The target is a helix-turn-helix conjugative transposon-like domain-containing protein from Bacillota: MAEQEMLLDTATIKAAVAGEKWAKQKVIEHYTPMIDEMAVDEDMKQHLIMKLLEELPHFPMEQE

The starting binder is a nanobody, numbered sequentially along its chain: QVQLVESGGGLVQAGGSLRLSCAASGSVSRFLIAGWYRQAPGKQRELVATITSDGLTDYADSVKGRFTISRDNAKNTVYLQMNSLKPEDTAVYYCRHLVFRGGVIHSYWGQGTQVTVSS

Predicted starting complex, target first:
Amino acid sequence: MAEQEMLLDTATIKAAVAGEKWAKQKVIEHYTPMIDEMAVDEDMKQHLIMKLLEELPHFPMEQE
Amino acid sequence: QVQLVESGGGLVQAGGSLRLSCAASGSVSRFLIAGWYRQAPGKQRELVATITSDGLTDYADSVKGRFTISRDNAKNTVYLQMNSLKPEDTAVYYCRHLVFRGGVIHSYWGQGTQVTVSS
Repeated sequence: MAEQEMLLDTATIKAAVAGEKWAKQKVIEHYTPMIDEMAVDEDMKQHLIMKLLEELPHFPMEQE
Repeated sequence: QVQLVESGGGLVQAGGSLRLSCAASGSVSRFLIAGWYRQAPGKQRELVATITSDGLTDYADSVKGRFTISRDNAKNTVYLQMNSLKPEDTAVYYCRHLVFRGGVIHSYWGQGTQVTVSS
């Protein structure tokens, strides 16, 4: 139960950073509920998805 | 590990103004978006205003033109300037931050601050 709420595995994140469509889609799907809660309209939702994808390289690259 | 503390609520006459503050402590260096929600008695919580890490703001139609969200990065504090207040704005206001940390997005909420607008 302790790590349930935060789990995107590292392999999926790495694949998304590498540009793999299946992995980008899994990242988007994982966070869509949170994004929907914080977006007033569709334009903000798309902006947040873009920001999420922009931040992905920083997660793995901090160590590698 | 992020704590959010709201302040600035209170009782105000219709037409008046209040400024809410949401001070964040802890590791907020990679925040994605911050926002204010409100919940009036007997109603669902609703999103009022948001500000992204790169400064893009958005507002619910009911407050557009009257409320302004802003952020002071040096103080890790998000503000909601509420002008031309109406009795319909009476609610508990909650701030929320989404923060990138440790490879994931975390959601943090404040405890809420009461705003009461009387005629």

The site is largely helical, with the target's nonpolar Met34, Met38, Met44, Leu48 and Leu52 lying among charged residues such as Glu37, Asp41 and Glu55. Every structure and binding outcome here is computed, and none is measured. Each step makes one mutation in the template, the best binder so far.

## Step 1: Ile105→Leu

In CDR3, Ile105 touches target Tyr31, Met34 and Leu52, and its backbone hydrogen-bonds to that tyrosine. Would the nanobody bind better or worse after Ile105→Leu?

Prediction: Better, and the template takes the mutation. Leucine keeps all but the Leu52 contact, while binder Gly103 adds a backbone hydrogen bond to target Tyr31. Moving the side-chain branch may let the loop settle.

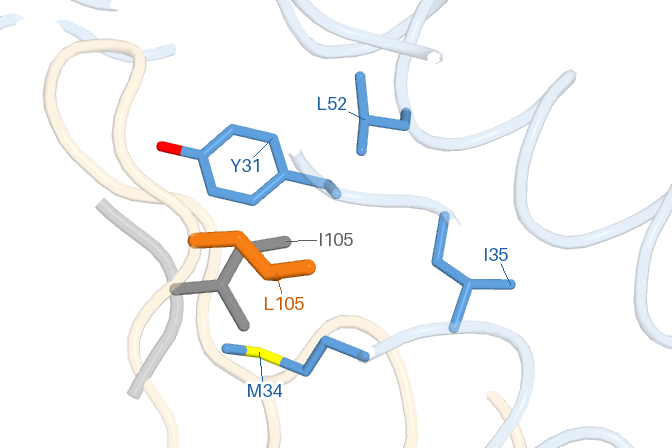
Ile105→Leu, with the old side chain gray, the new one orange, and target Tyr31, Met34, Ile35 and Leu52 blue. In every panel, a dashed line is a polar contact in that particular model; some don't hold up in repeat predictions, and the text doesn't count them.

## Step 2: Arg96→Leu

Arg96 in CDR3 forms a salt bridge with target Glu37 and rests on Met38. Imagine changing only Arg96→Leu: how would affinity compare?

Prediction: Lower than the template's. The model cannot place this variant reliably, though losing the charge pair is a plausible cause.

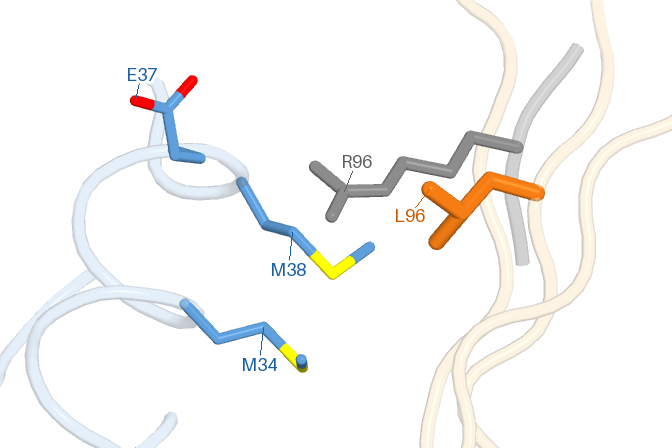
Arg96→Leu beside target Met34, Glu37 and Met38.

## Step 3: Phe100→Tyr

CDR3's Phe100 lies against target Leu52, Glu55 and Leu56. Is Phe100→Tyr likely to hurt the interaction?

Prediction: Yes, it likely does. Tyrosine touches the same residues, so the contacts leave the loss unexplained.

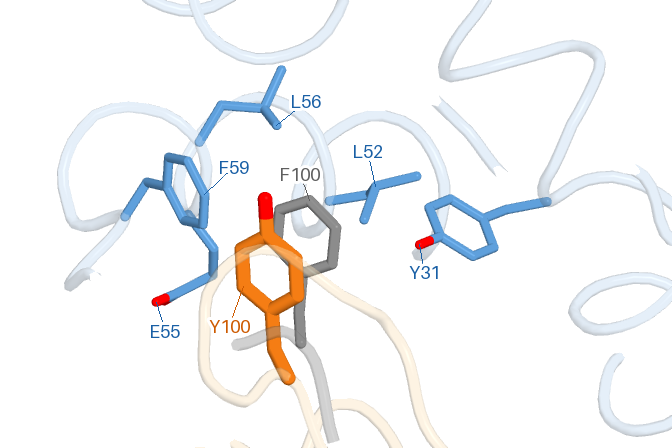
Phe100→Tyr with target Leu52, Glu55 and Leu56.

## Step 4: Ile33→Ala

Ile33 in CDR1 meets target Met38 and Leu48. Would Ile33→Ala be preferred over the template?

Prediction: Yes, it binds better and is carried forward. Alanine only grazes those residues, but binder Thr50 gains a hydrogen bond to the target's Met38 backbone and contact with Met44, and binder Leu47 reaches target Ala39. Less bulk may allow closer seating, outweighing the loss of binder Gly103's bond to target Tyr31.

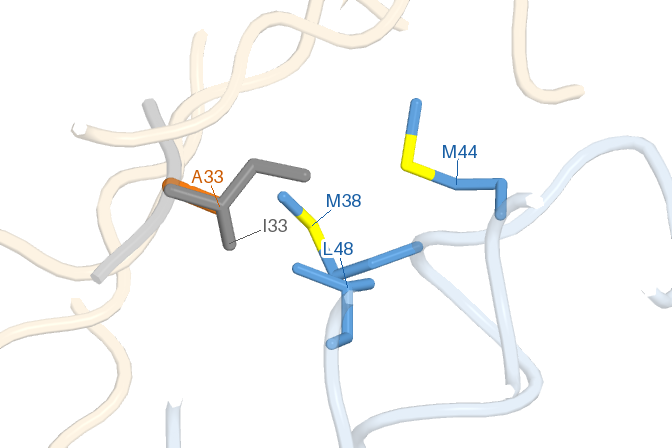
Ile33→Ala near target Met38, Met44 and Leu48.

## Step 5: Phe100→Gly

Phe100 now contacts target Leu52 and Glu55. Which binds more tightly, Phe100→Gly or the template?

Prediction: The variant, which becomes the template. Glycine just brushes target Phe59 and Pro60, but binder Gly102 gains a backbone-to-backbone hydrogen bond with that proline, and binder Leu32 takes up target Leu52 and Glu55. Removing the ring probably frees CDR3 to rearrange.

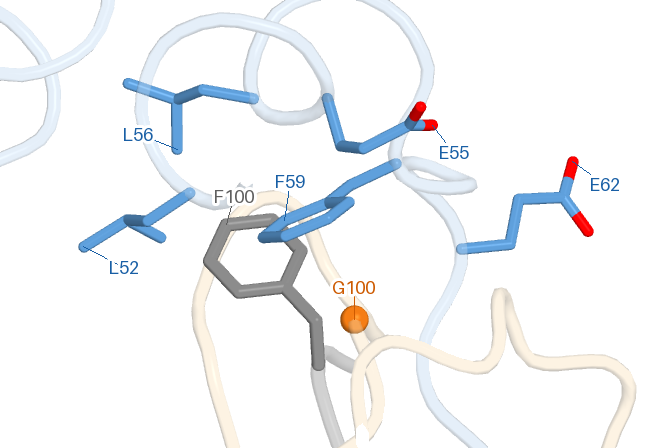
Phe100→Gly among target Leu52, Glu55, Leu56 and Phe59.

## Step 6: Val99→Ile

Val99 in CDR3 has no lasting contact with the target. Would binding be better or worse after Val99→Ile?

Prediction: Worse, apparently. Isoleucine makes no stable contact either. Binder Ser29 gains target Pro60 while binder Leu105 loses target Leu52, suggesting an indirect effect on loop shape.

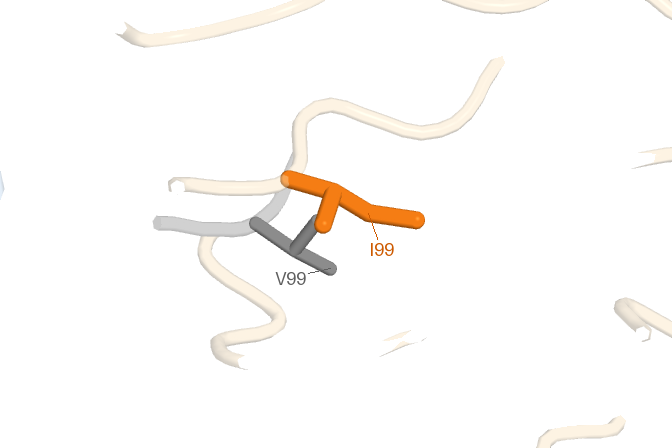
Val99→Ile, with no target residue near enough to draw.

## Step 7: Thr52→Ala

Thr52 in CDR2 sits against target Met44 and His47. With Thr52→Ala as the only difference, how would affinity compare?

Prediction: Lower than the template's. Alanine scarcely reaches target His47 and Leu48. Binder Asp58 picks up target Met44, but that probably cannot replace threonine's packing.

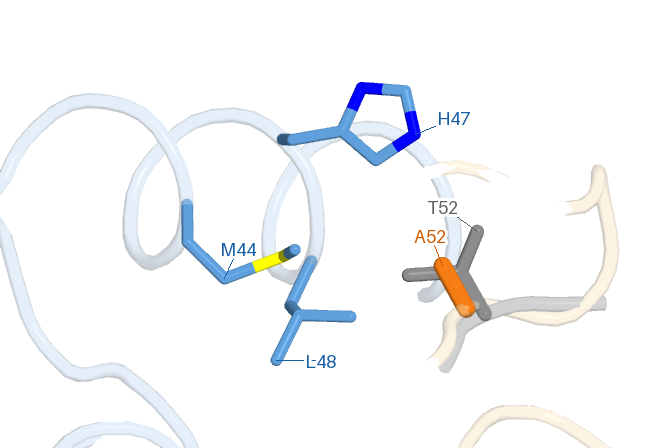
Thr52→Ala beside target Met44, His47 and Leu48.

## Step 8: Ser53→Arg

CDR2's Ser53 lightly touches target Lys51. Would Ser53→Arg be expected to raise or lower binding?

Prediction: Lower it, most likely. Arginine forms a salt bridge with target Glu55, and binder Asp54 forms another with target Lys51. These gains do not explain the result; perhaps arginine competes with binder Arg30 for the same glutamate.

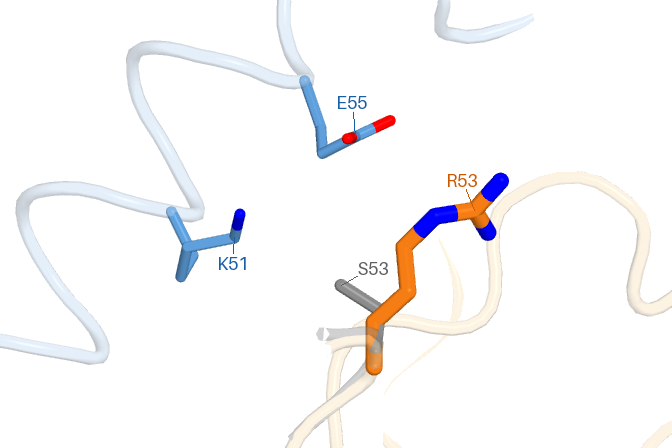
Ser53→Arg with target Lys51 and Glu55.

## Step 9: Arg30→Trp

Arg30 in CDR1 pairs its charge with target Glu55 and leans on His58 and Phe59. Is Arg30→Trp likely to hurt?

Prediction: Yes, severely. Tryptophan hydrogen-bonds to target Glu55 and touches Phe59, but the salt bridge and His58 contact vanish, and binder Leu32 and Leu105 lose some packing. A neutral ring seems a poor substitute for a flexible cation.

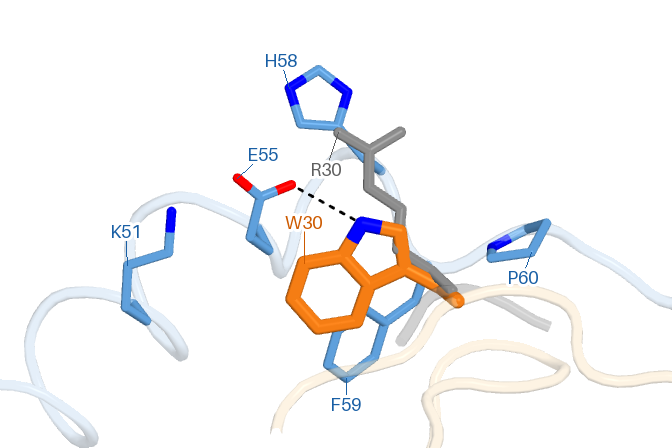
Arg30→Trp near target Glu55, His58 and Phe59.

## Step 10: Asp58→Ile

Asp58 in CDR2 lies close to another negative charge, target Asp41. Would Asp58→Ile be preferred over the template?

Prediction: No, the template binds far better. Isoleucine meets target Val40 and Met44, while binder Thr50 loses that methionine. Aspartate may support the local arrangement, although the contacts hardly explain so large a drop.

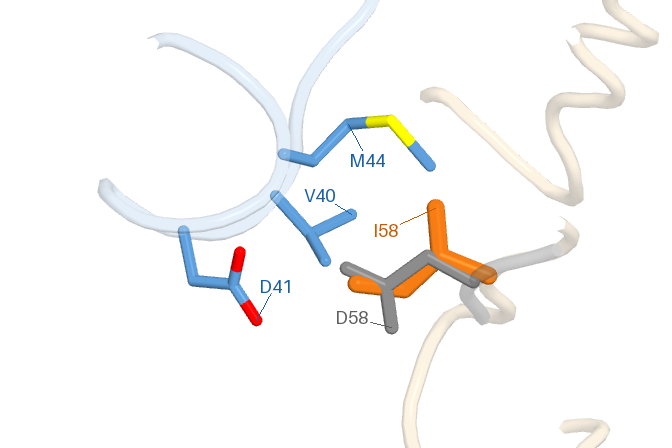
Asp58→Ile beside target Val40, Asp41 and Met44.

## Step 11: Gly102→Ala

Gly102 in CDR3 shares a backbone hydrogen bond with target Pro60. Compare Gly102→Ala with the template: which binds more tightly?

Prediction: The template does. The bond survives, and binder Ser29 also reaches the proline. Contacts offer no explanation, but an added methyl group might strain the turn.

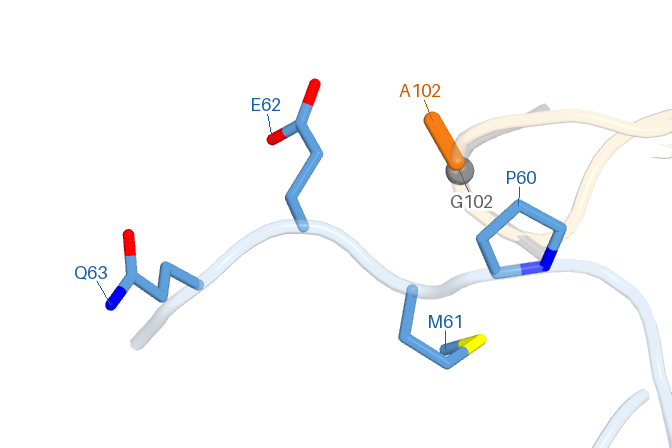
Gly102→Ala with target Pro60, Met61, Glu62 and Gln63.

## Step 12: Gly100→Leu

Gly100 in CDR3 only skims target Phe59 and Pro60. Would Gly100→Leu raise or lower binding?

Prediction: Lower it, most likely. Leucine contacts target Leu52 and Glu55, as phenylalanine does, while binder Gly102 and Gly103 lose their backbone bonds to target Pro60. Bulk here appears to obstruct that pairing.

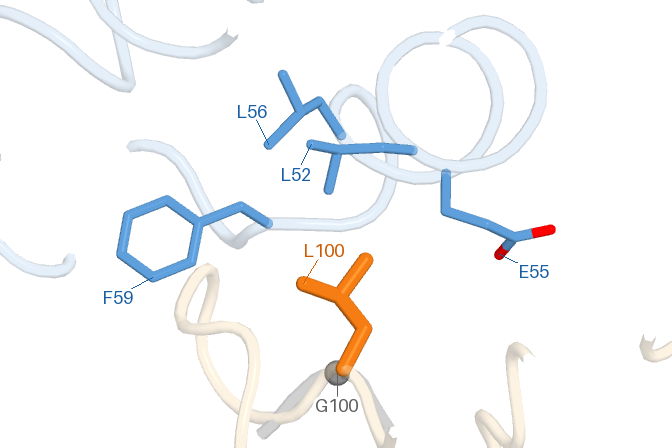
Gly100→Leu among target Leu52, Glu55, Leu56 and Phe59.

## Step 13: Ser27→Asn

Ser27 in CDR1 hydrogen-bonds to target Glu64. Would the nanobody bind better or worse after Ser27→Asn?

Prediction: Worse, apparently. Asparagine finds no consistent partner, suggesting that the bond depends on the reach and geometry of serine's hydroxyl.

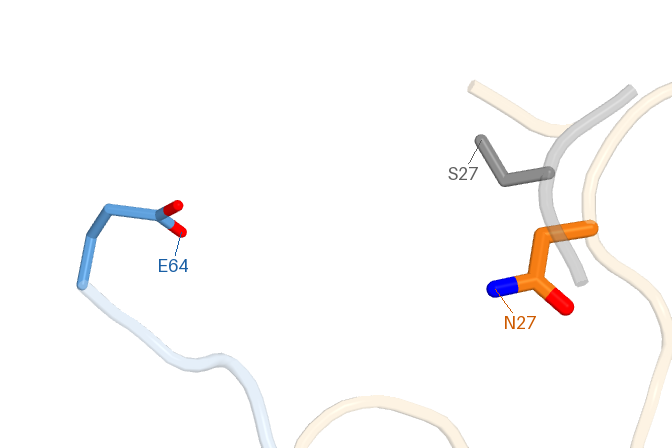
Ser27→Asn near target Glu64.

## Step 14: Ala34→Leu

CDR1's Ala34 makes glancing contact with target Met38. Picture the template with just Ala34→Leu: how would affinity compare?

Prediction: It would be lower. Leucine still hardly reaches the methionine, while binder Leu32 and Leu105 lose target Glu55 and Leu52, respectively. The extra volume may displace neighboring loops.

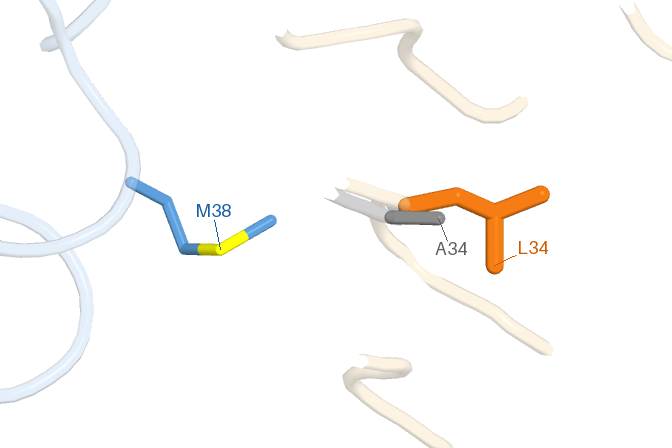
Ala34→Leu beside target Met38.

## Step 15: Ser107→His

Ser107 in CDR3 rests against target Met34. Is Ser107→His likely to hurt the interaction?

Prediction: Yes, probably. Histidine keeps the same partner, so the contacts reveal no cause.

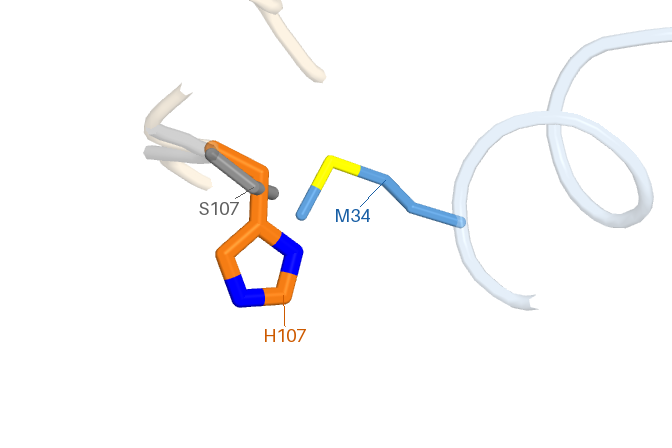
Ser107→His with target Met34.

## Step 16: Arg96→Pro

Arg96 still bridges to target Glu37 and touches Met38. Would Arg96→Pro be preferred for engaging the target?

Prediction: No, the template binds much better. Proline keeps target Met38 but loses the salt bridge, and binder Tyr37, Thr50 and Leu105 lose packing. Like leucine, it removes the charge, and it may also distort the backbone.

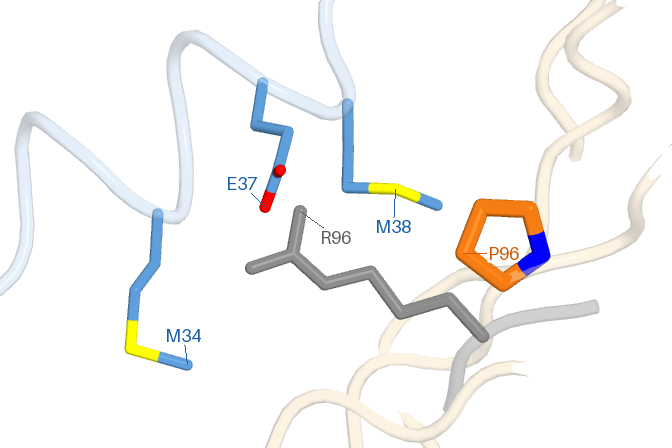
Arg96→Pro near target Met34, Glu37 and Met38.

## Step 17: Val28→Ile

Val28 in CDR1 just grazes target Pro60. Which binds more tightly, Val28→Ile or the template?

Prediction: The template. Isoleucine holds no persistent contact, but so small a change leaves the reason uncertain.

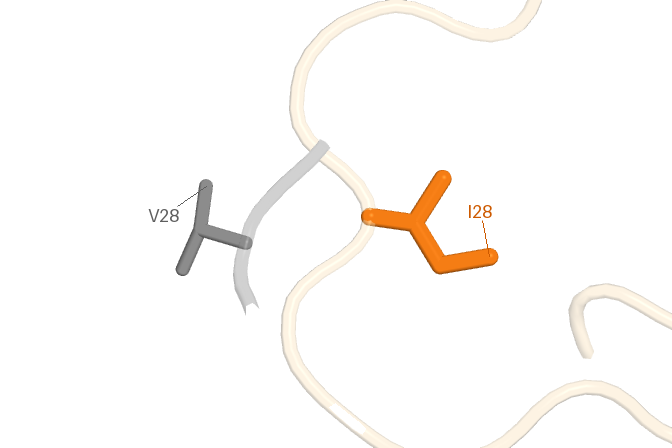
Val28→Ile, with the old binder laid onto the new pose and no target residue near enough to draw.

## Step 18: Asp58→Arg

Asp58 remains near the like-charged target Asp41. Would Asp58→Arg be expected to raise or lower binding?

Prediction: Lower it, and by a lot. Arginine forms a salt bridge with target Asp41 and touches Val40 and Met44. Binder Val104 gains target Leu7, while binder Leu105 loses target Leu52. As with isoleucine, added contacts accompany a large loss, suggesting a role for aspartate that contacts do not capture.

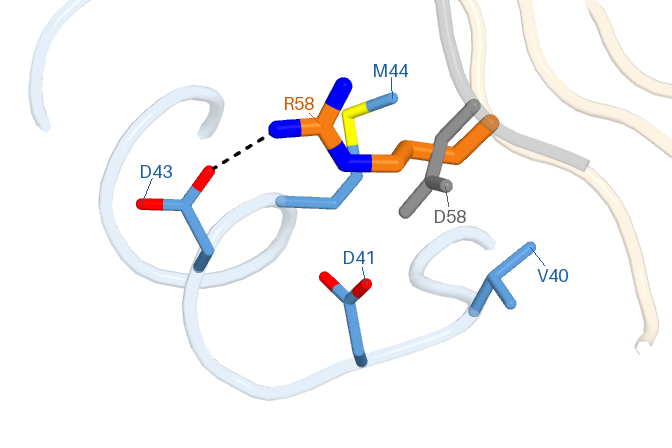
Asp58→Arg among target Val40, Asp41, Asp43 and Met44.

## What the target wants

The best design carries Ile33→Ala, Phe100→Gly and Ile105→Leu, and is predicted to bind far better than the start: QVQLVESGGGLVQAGGSLRLSCAASGSVSRFLAAGWYRQAPGKQRELVATITSDGLTDYADSVKGRFTISRDNAKNTVYLQMNSLKPEDTAVYYCRHLVGRGGVLHSYWGQGTQVTVSS

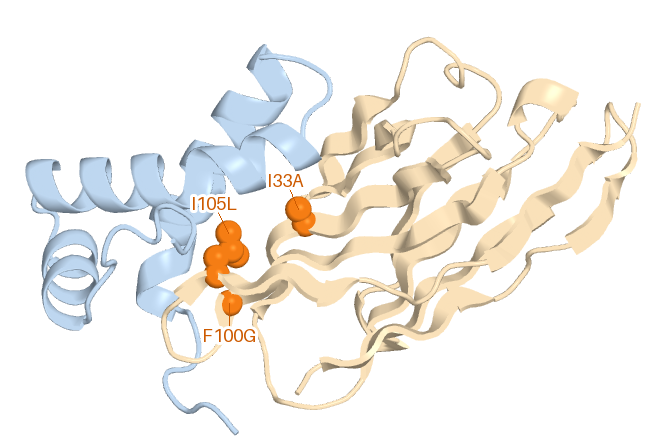
The final complex, with the target pale blue, the binder pale orange and the mutated side chains as orange spheres.

The predictions favor a nonpolar core, with binder Leu47, Leu98 and Tyr37 on target Met38, binder Leu105 on target Tyr31 and Met34, and binder Leu32 on target Leu52. Binder Thr52 and Leu56 cover target Met44 and His47. Among polar contacts, they favor binder Arg30 and Arg96 paired with target Glu55 and Glu37, respectively, and binder Ser27 bonded to target Glu64.

They also favor small residues at binder positions 33, 34, 100 and 102, which probably let Thr50 and the CDR3 backbone hydrogen-bond to the target's backbone. They argue against adding bulk there, removing either arginine or trimming binder Thr52. New contacts alone are a poor guide: the binder's Ser53 and Asp58 are both predicted to outperform replacements that touch the target more.